The target is L-dopachrome isomerase from Mytilus.

Target sequence: MPKIIIHTNLKDEDIPAGFEHTVAVKVSEVVNYSTENIYVSITRGDRMSHNGSSDPMAFIDMMTCDRFNEKNNPEYSRQFLKFFCKELRLPLSRVLIQYHETQIHDYGYIRE

Starting nanobody, numbered sequentially rather than by an antibody scheme: EVQLVESGGGLVQAGGSLRLFCAASGFTFSESAMAWLRQAPGKRREWVADILNPVLTGYADSVKDRFTISRDNAKNTVSLQMNSLKPEDTAIYFCARALTPPTDDDEDVDELVDYWGQGTQVTVSS

Folding the sequences together gives this model.
């Protein structure tokens, strides 16, 4: 049940059209979840700072079950950092990904 | 003002080991991804290894399990430990500041970096 929240100070015009769908597809490929189970939100226009600068940047929260751990996260980071930096045209030093390993009981949703 | 100075190259017999060093200055080293590239005579420059932090490392298939990249943010240095060297490892090795980690799709490693040093020669004799 991946939930992806992208925080950025980029403007709408600087974010690719349909990027929330593009992100869902990429997450599906990397962590092996069906896109039907992926939730993506983009929060833009945030007031943000890193290293004393408000230059363009992004902070990505990724939450899911049974995927994020010490063994898997390094390879996920290589793929996701490349993806976000390329798609959002951000330098590597201005993108941060934070992984949140969770359990199914942390989520409220309709189940079979 | 960005400077990357490689050292530790030399002549070594096949099966031997070398440790390369790179001294970095003129930028915020701890916030930069670092890499080793190499170029053999008549060949394109290729990615050898990269490091974002001690757990975020990557290696070319040809050097995996033989080479180890590491960094020391207190000394602004990156190192490449090269074990079980082969004649095919003969090349000029370059320390580089990486713009993005490589993936299987990358064909031109020069586009993945914005600075590299003058290089250090590694020669592996049979």
């Amino acid at each position: 049940m991946p939930k992806i929240i992208i925080h950025t100070n980029l403007k709408d015009e600087d974010i690719p059209a349909g990027f929330e769908h593009t992100v869902a597809v990429k997450v599906s490929e990397v962590v092996n979840y069906s896109t039907e189970n992926i939730y993506v939100s983009i929060t833009r226009g945030d007031r943000m700072s890193h290293n004393g600068s408000s230059d363009p940047m992004a902070f990505i929260d990724m939450m899911t079950c049974d995927r994020f751990n010490e063994k898997n996260n390094p390879e996920y980071s290589r793929q996701f950092l490349k993806f976000f930096c390329k798609e959002l045209r951000l330098p590597l030093s201005r993108v941060l990904i934070q992984y949140h390993e969770t359990q199914i009981h942390d989520y409220g949703y309709i189940r079979e | 003002e960005v400077q990357l100075v490689e050292s530790g190259g030399g002549l070594v017999q096949a099966g031997g080991s070398l440790r390369l060093f790179c001294a970095a200055s003129g930028f915020t080293f701890s916030e930069s991804a670092m890499a080793w590239l190499r170029q053999a005579p008549g060949k394109r420059r290729e990615w050898v290894a990269d490091i974002l932090n001690p757990v975020l490392t990557g290696y070319a298939d040809s050097v995996k399990d033989r080479f180890t990249i590491s960094r020391d943010n207190a000394k602004n240095t990156v190192s490449l430990q090269m074990n079980s060297l082969k004649p095919e490892d003969t090349a000029i090795y370059f320390c580089a500041r990486a713009l993005t980690p490589p993936t299987d799709d990358d064909e031109d490693v020069d586009e993945l970096v914005d600075y590299w040093g003058q290089g250090t020669q590694v020669t592996v004799s049979s």

All structures and mutation effects described here come from computation, not from experiment.

## Variant 1: Asp106Arg

The starting nanobody is our first reference, the best design so far, on which each variant is built and against which it is judged. Its Asp106, in CDR3, forms a salt bridge with target Lys82. Reversing the charge with Asp106Arg is predicted to be deleterious, and the variant cannot be placed reliably on the target. The likely reason is that arginine turns an attraction to the lysine into a repulsion. Asp106 stays.

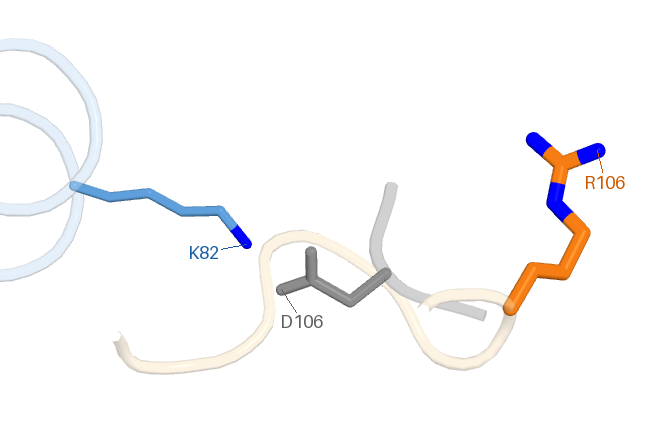
Asp106Arg laid onto the reference pose beside target Lys82, with the old side chain in gray, the new one in orange and the target in blue. Dashes in these pictures mark polar contacts in a single prediction; the text counts only contacts that most of the models share.

## Variant 2: Leu112Gln

Leu112, further along CDR3, only grazes target Lys82. Swapping it for polar glutamine is predicted to be neutral, so the reference is unchanged. Gln112 lies near target Lys82 and Lys86 but hardly engages either, which suggests that the position is too peripheral for its polarity to matter much.

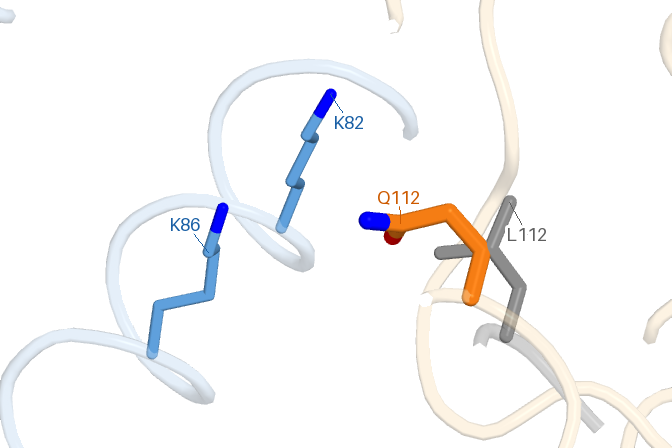
Leu112Gln with target Lys82 and Lys86.

## Variant 3: Leu52Tyr/Leu56Gln/Thr57Glu

Three CDR2 residues change together. Leu56 rests against target Pro74 and Ser77, while Leu52 and Thr57 brush target Leu81 and Arg78, respectively. The combination is predicted to be deleterious and is dropped. No dependable model of the complex emerges. Losing the hydrophobic side chain at 56 is a plausible cause, but its effect cannot be separated from the added bulk at 52 or the new charge at 57.

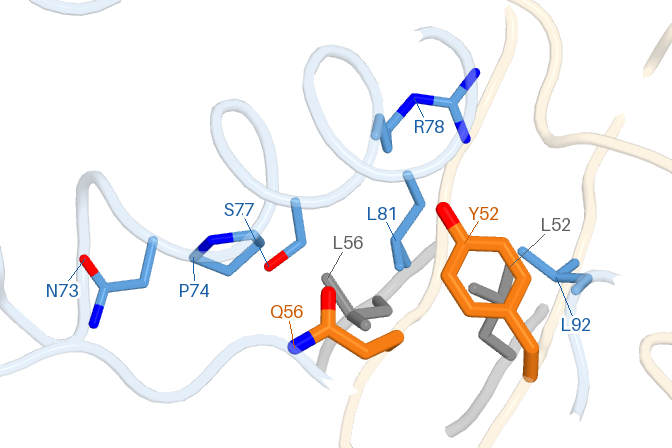
Leu56Gln and Leu52Tyr with target Asn73, Pro74, Ser77, Arg78, Leu81 and Leu92.

## Variant 4: Thr103Asp

In CDR3, Thr103 lies against target Lys82 and hydrogen bonds to it. An aspartate here is predicted to be neutral. Asp103 keeps the packing and forms a salt bridge in place of the hydrogen bond. That may add little because binder Asp106 already pairs with this lysine, and a charged group is costly to pull out of water. The reference keeps threonine.

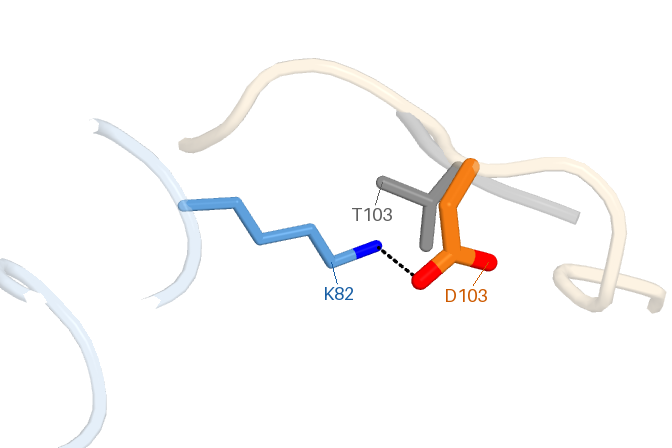
Thr103Asp next to target Lys82.

## Variant 5: Pro102Glu

Pro102 of CDR3 makes a backbone hydrogen bond with target Arg78. Replacing it with glutamate is predicted to be beneficial, and this variant becomes the reference. Glu102 makes the same backbone bond, so the contacts do not explain the gain. Removing proline's ring may let the loop settle more comfortably, though a negative charge near a basic patch is also a possibility at this stage.

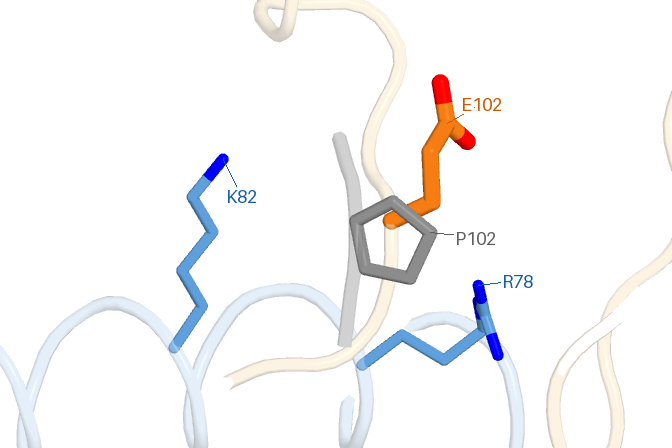
Pro102Glu with target Arg78 and Lys82.

## Variant 6: Ala33Ile

Ala33, in CDR1, just reaches target Leu92, and isoleucine offers a larger hydrophobic surface. The mutation is predicted to be strongly deleterious. Ile33 does pack against Leu92, but binder Pro101 loses its own contact with that residue. The bigger side chain seems to crowd CDR3 out of a more valuable interaction, and alanine is retained.

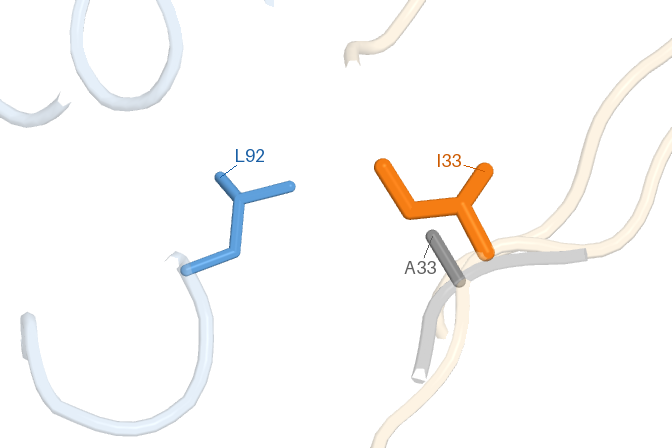
Ala33Ile beside target Leu92.

## Variant 7: Glu102Ser

The binder's Glu102 holds target Arg78 through a backbone hydrogen bond. Changing it to small, uncharged serine is predicted to be neutral, and glutamate remains in the reference. Ser102 preserves the bond. Since the charge appears dispensable, the earlier gain at this position more likely came from removing proline.

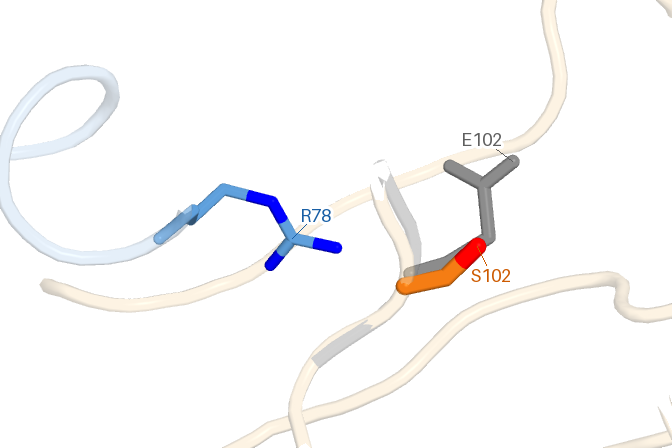
Glu102Ser with target Arg78.

## Variant 8: Glu31Asp/Leu52Ile/Glu102Leu

This variant alters every CDR. In the reference, Glu31 hydrogen bonds to target Asn51 and leans on target Ser93, Leu52 sits against target Leu92, and Glu102 has its backbone bond to target Arg78. Together the mutations are predicted to be beneficial, and all three are carried forward.

Asp31 only skims its two neighbors, while Ile52 and Leu102 keep the contacts of their predecessors. Elsewhere in the binder, Pro101 gains a backbone hydrogen bond to target Lys82, and Thr103 gives up its packing against target Gln79 and Lys82 along with its hydrogen bond to the lysine. CDR3 may have found a better seat, but no single mutation can take the credit.

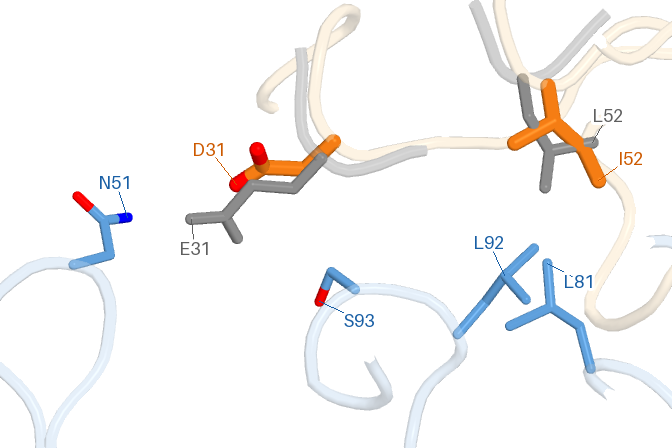
Leu52Ile and Glu31Asp with target Asn51, Leu81, Leu92 and Ser93.

## Variant 9: Asp31Glu

Asp31 sits at the edge of contact with target Asn51 and Ser93. Restoring the longer glutamate is predicted to be neutral, so Asp31 stays. Glu31 regains the hydrogen bond to Asn51, which is apparently worth little, perhaps because water is an equally good partner. The previous gain therefore probably owes more to Leu52Ile, Glu102Leu or both.

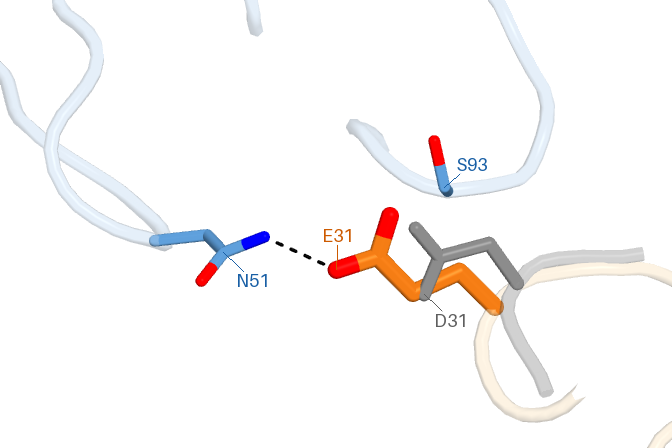
Asp31Glu with target Asn51 and Ser93.

## Variant 10: Leu56Ile

Leu56 in CDR2 covers Pro74 and Ser77 on a target helix. Its isomer isoleucine, which branches closer to the backbone, is predicted to be beneficial and joins the reference. Ile56 packs against target Ser77 and Arg78, while binder Ile52 no longer packs against target Leu92. With size and hydrophobicity nearly unchanged, a better fit to the shape of the helix is the likely explanation.

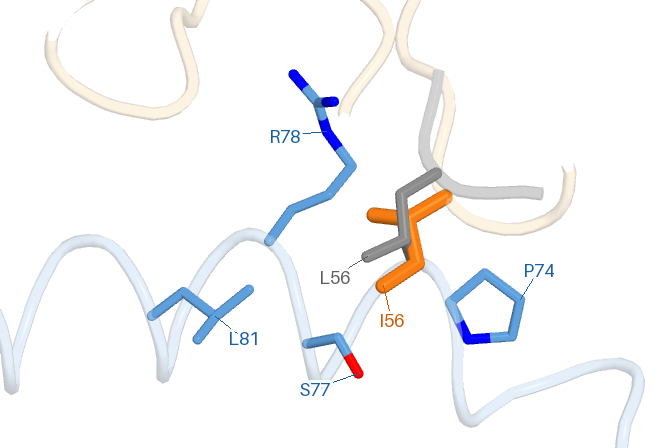
Leu56Ile with target Pro74, Ser77, Arg78 and Leu81.

## Variant 11: Leu112Val

The binder's Leu112 still has only a glancing contact with target Lys82. Shortening it to valine is predicted to be neutral, and leucine is kept. Val112 is similarly marginal. Binder Thr100 picks up a hydrogen bond to Lys82, and Pro101 trades target Leu92 for Leu81, shifts that seem to balance out.

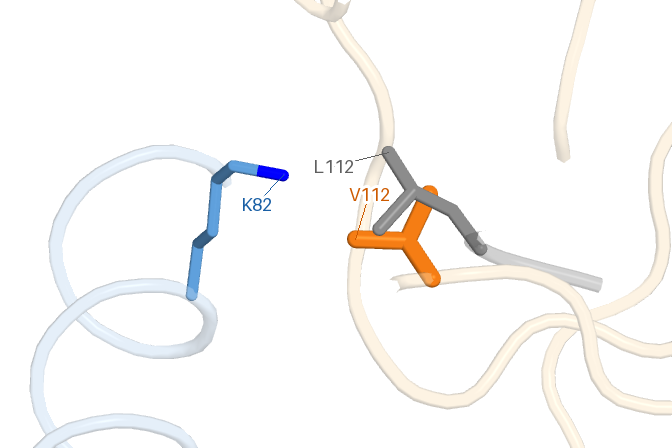
Leu112Val near target Lys82.

## Variant 12: Val55Trp/Thr100Tyr/Pro101Asp

Val55 in CDR2 rests on target Pro74, and Thr100 in CDR3 lightly touches target Lys82 and Leu92. Pro101 nestles among target Arg78, Lys82 and Leu92, with a backbone hydrogen bond to the lysine. Introducing two large aromatics and an aspartate is predicted to be strongly deleterious, and none is kept.

The variant has no trustworthy bound pose. Pro101Asp is a natural suspect because it puts a charge where a nonpolar ring was tucked in, although either aromatic could also clash.

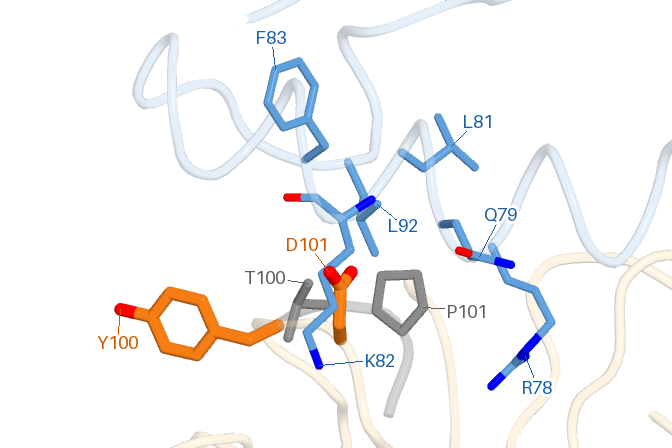
Pro101Asp and Thr100Tyr laid onto the reference pose, with target Arg78, Gln79, Leu81, Lys82, Phe83 and Leu92.

## Variant 13: Gly58Asp

Gly58 of CDR2 makes minimal contact with target Arg78. Giving it an acidic side chain is predicted to be strongly deleterious, so glycine stays. Asp58 packs against the arginine and forms a salt bridge with it, but also lands close to negatively charged target Glu75. That repulsion, possibly combined with losing glycine's small size and flexibility, appears to outweigh the new pairing.

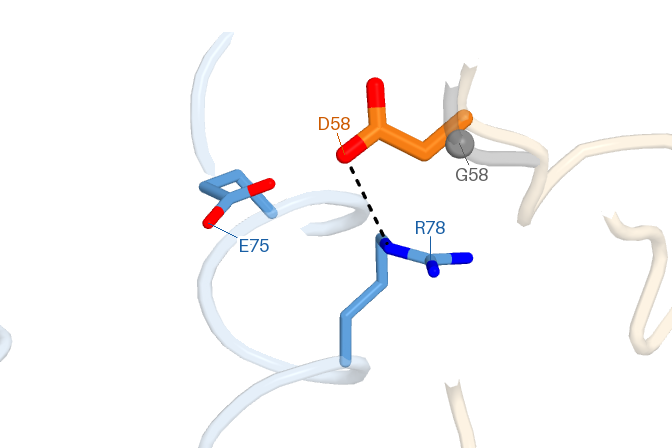
Gly58Asp with target Glu75 and Arg78.

## Variant 14: Asp50Glu

Asp50, in CDR2, forms a salt bridge with target Arg78. Glutamate carries the same charge on a side chain one carbon longer. The swap is predicted to be strongly deleterious and is not adopted.

The salt bridge survives, but its surroundings shift. Binder Trp47 now packs against Arg78, and Pro101 meets target Leu81 while losing its backbone bond to target Lys82. The extra length probably pushes the partners out of their preferred alignment.

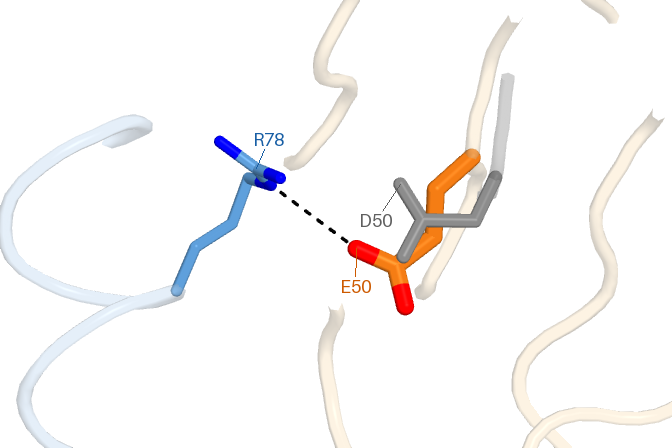
Asp50Glu with target Arg78.

## Variant 15: Ile56Gln

The binder's Ile56 lies across target Ser77 and Arg78. Glutamine in its place is predicted to be strongly deleterious, leaving the binding mode uncertain and the reference unchanged. A flexible, polar amide is probably a poor substitute for compact hydrophobic packing. This also supports the idea that Gln56 contributed to the loss in variant 3.

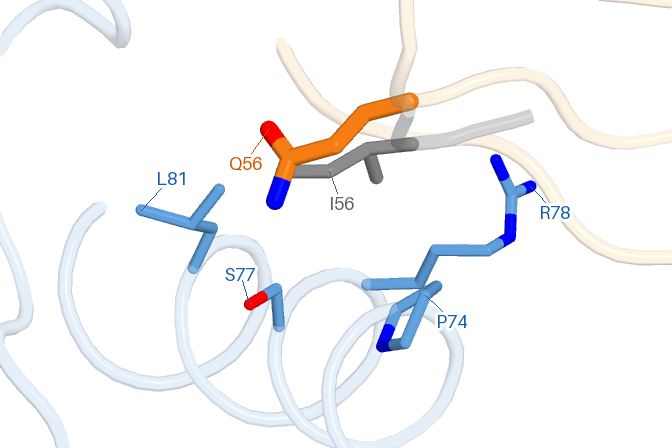
Ile56Gln with target Pro74, Ser77, Arg78 and Leu81.

## Variant 16: Asp31Asn

In the current reference, Asp31 sits against target Ser93. Removing its charge with the similarly shaped asparagine is predicted to be neutral, and aspartate is retained. Asn31 only brushes target Asn51 and Ser93. Aspartate, glutamate and asparagine all fare alike here, suggesting that neither the charge nor the exact reach matters much.

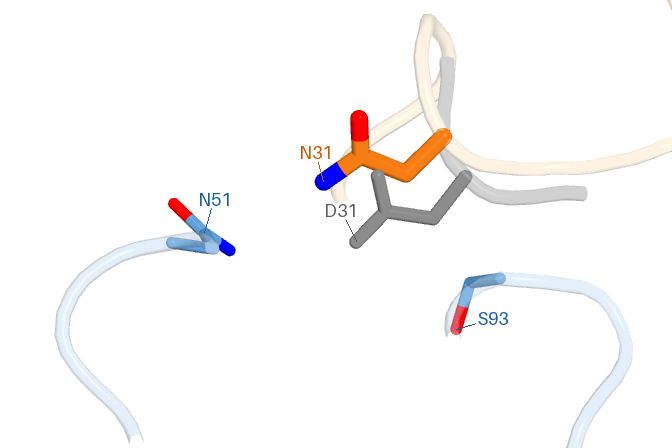
Asp31Asn with target Asn51 and Ser93.

## Variant 17: Ile56Asp

This mutation puts a negative charge where Ile56 meets target Ser77 and the positive Arg78. It is predicted to be strongly deleterious, and no convincing complex is obtained. Any attraction to the arginine presumably fails to repay the lost packing and the cost of partly burying a carboxylate. Isoleucine stays.

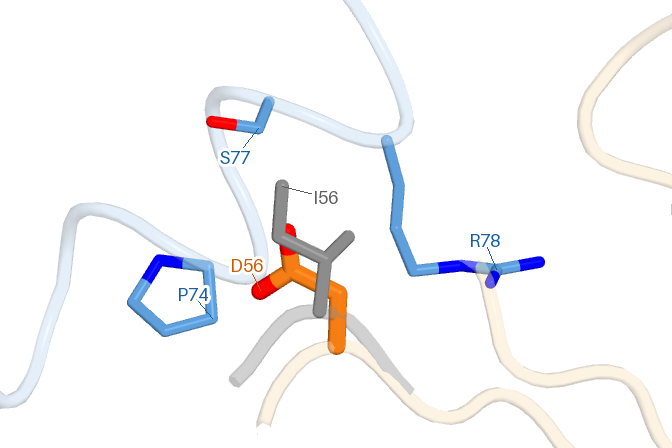
Ile56Asp with target Pro74, Ser77 and Arg78.

## Variant 18: Asp50Glu/Ile56Val/Thr103Leu

In the reference, Asp50 pairs with target Arg78, Ile56 packs against target Ser77 and Arg78, and Thr103 scarcely reaches target Lys82. The triple mutation is predicted to be strongly deleterious and is set aside.

Glu50 keeps the salt bridge, with binder Trp47 again moving against Arg78. The smaller Val56 packs only against Ser77, and its neighbor Val55 loses target Pro74. Leu103 gains contact with target Arg78, Gln79 and Lys82 without rescuing the design. Asp50Glu was very damaging alone and could account for the result, so the effects of the other two remain unclear.

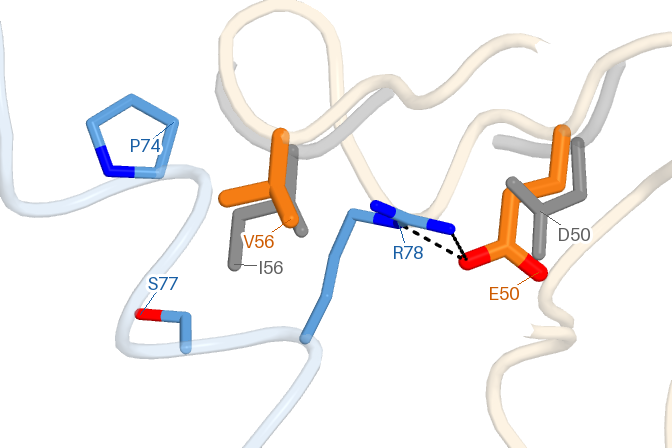
Ile56Val and Asp50Glu with target Pro74, Ser77 and Arg78.

## Variant 19: Val55Met

Val55 in CDR2 sits against target Pro74. The longer, more flexible methionine is predicted to be neutral, and the reference keeps valine. Met55 only grazes the proline, which suggests that close packing at this spot contributes little.

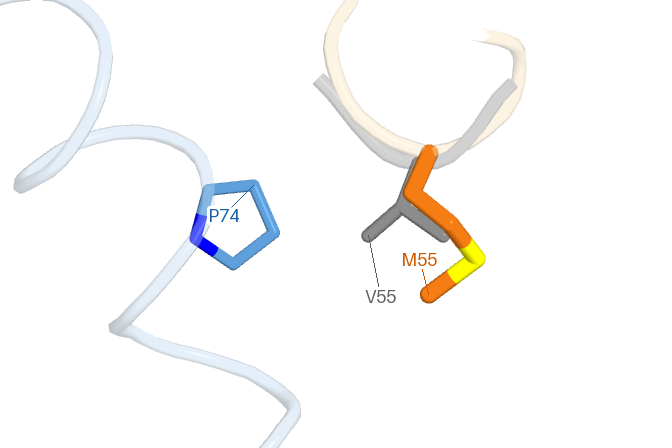
Val55Met beside target Pro74.

## The best design and what the target favors

The best design overall is variant 10, which differs from the start by Glu31Asp/Leu52Ile/Leu56Ile/Pro102Leu. It is predicted to be far better than the starting nanobody, and its interface is modelled with moderate confidence.

Final sequence: EVQLVESGGGLVQAGGSLRLFCAASGFTFSDSAMAWLRQAPGKRREWVADIINPVITGYADSVKDRFTISRDNAKNTVSLQMNSLKPEDTAIYFCARALTPLTDDDEDVDELVDYWGQGTQVTVSS

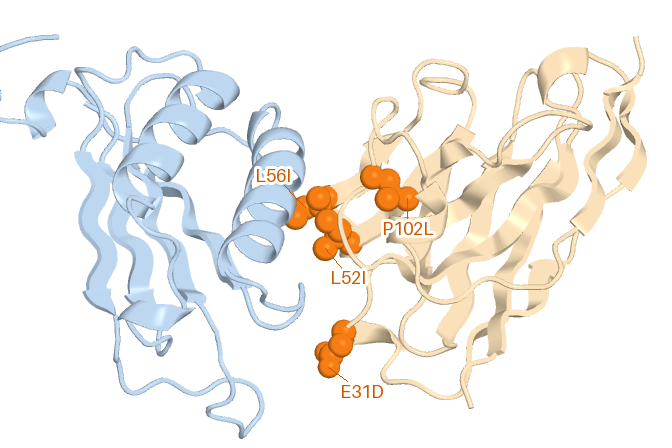
The final complex, with the target in pale blue, the binder in pale orange and the side chains that differ from the start as orange spheres.

The predictions favor a binder that grips the target's helical stretch from Pro74 to Lys82 and reaches the nearby loop at Leu92. The helix presents two basic residues, and each has an acidic partner in the best design: binder Asp50 for target Arg78, and binder Asp106 for target Lys82. Length matters as well as charge at position 50, where aspartate is much preferred to glutamate.

Around those salt bridges, the models favor compact, nonpolar side chains. Isoleucine is the best residue tried at binder position 56. Pro101 contacts both the target helix and the loop, although its contribution is never tested alone. Position 102 works through its backbone and appears to prefer residues other than proline. Binder positions 31, 55, 103 and 112 tolerate the single substitutions tried.

The predictions argue against polar or acidic residues at binder position 56, a positive charge at 106, extra bulk at 33, and an acid at 58 near target Glu75. They also argue against judging a mutation by its new contact alone: on this surface, an added salt bridge or hydrophobic contact can come with a large predicted loss when the surrounding fit suffers.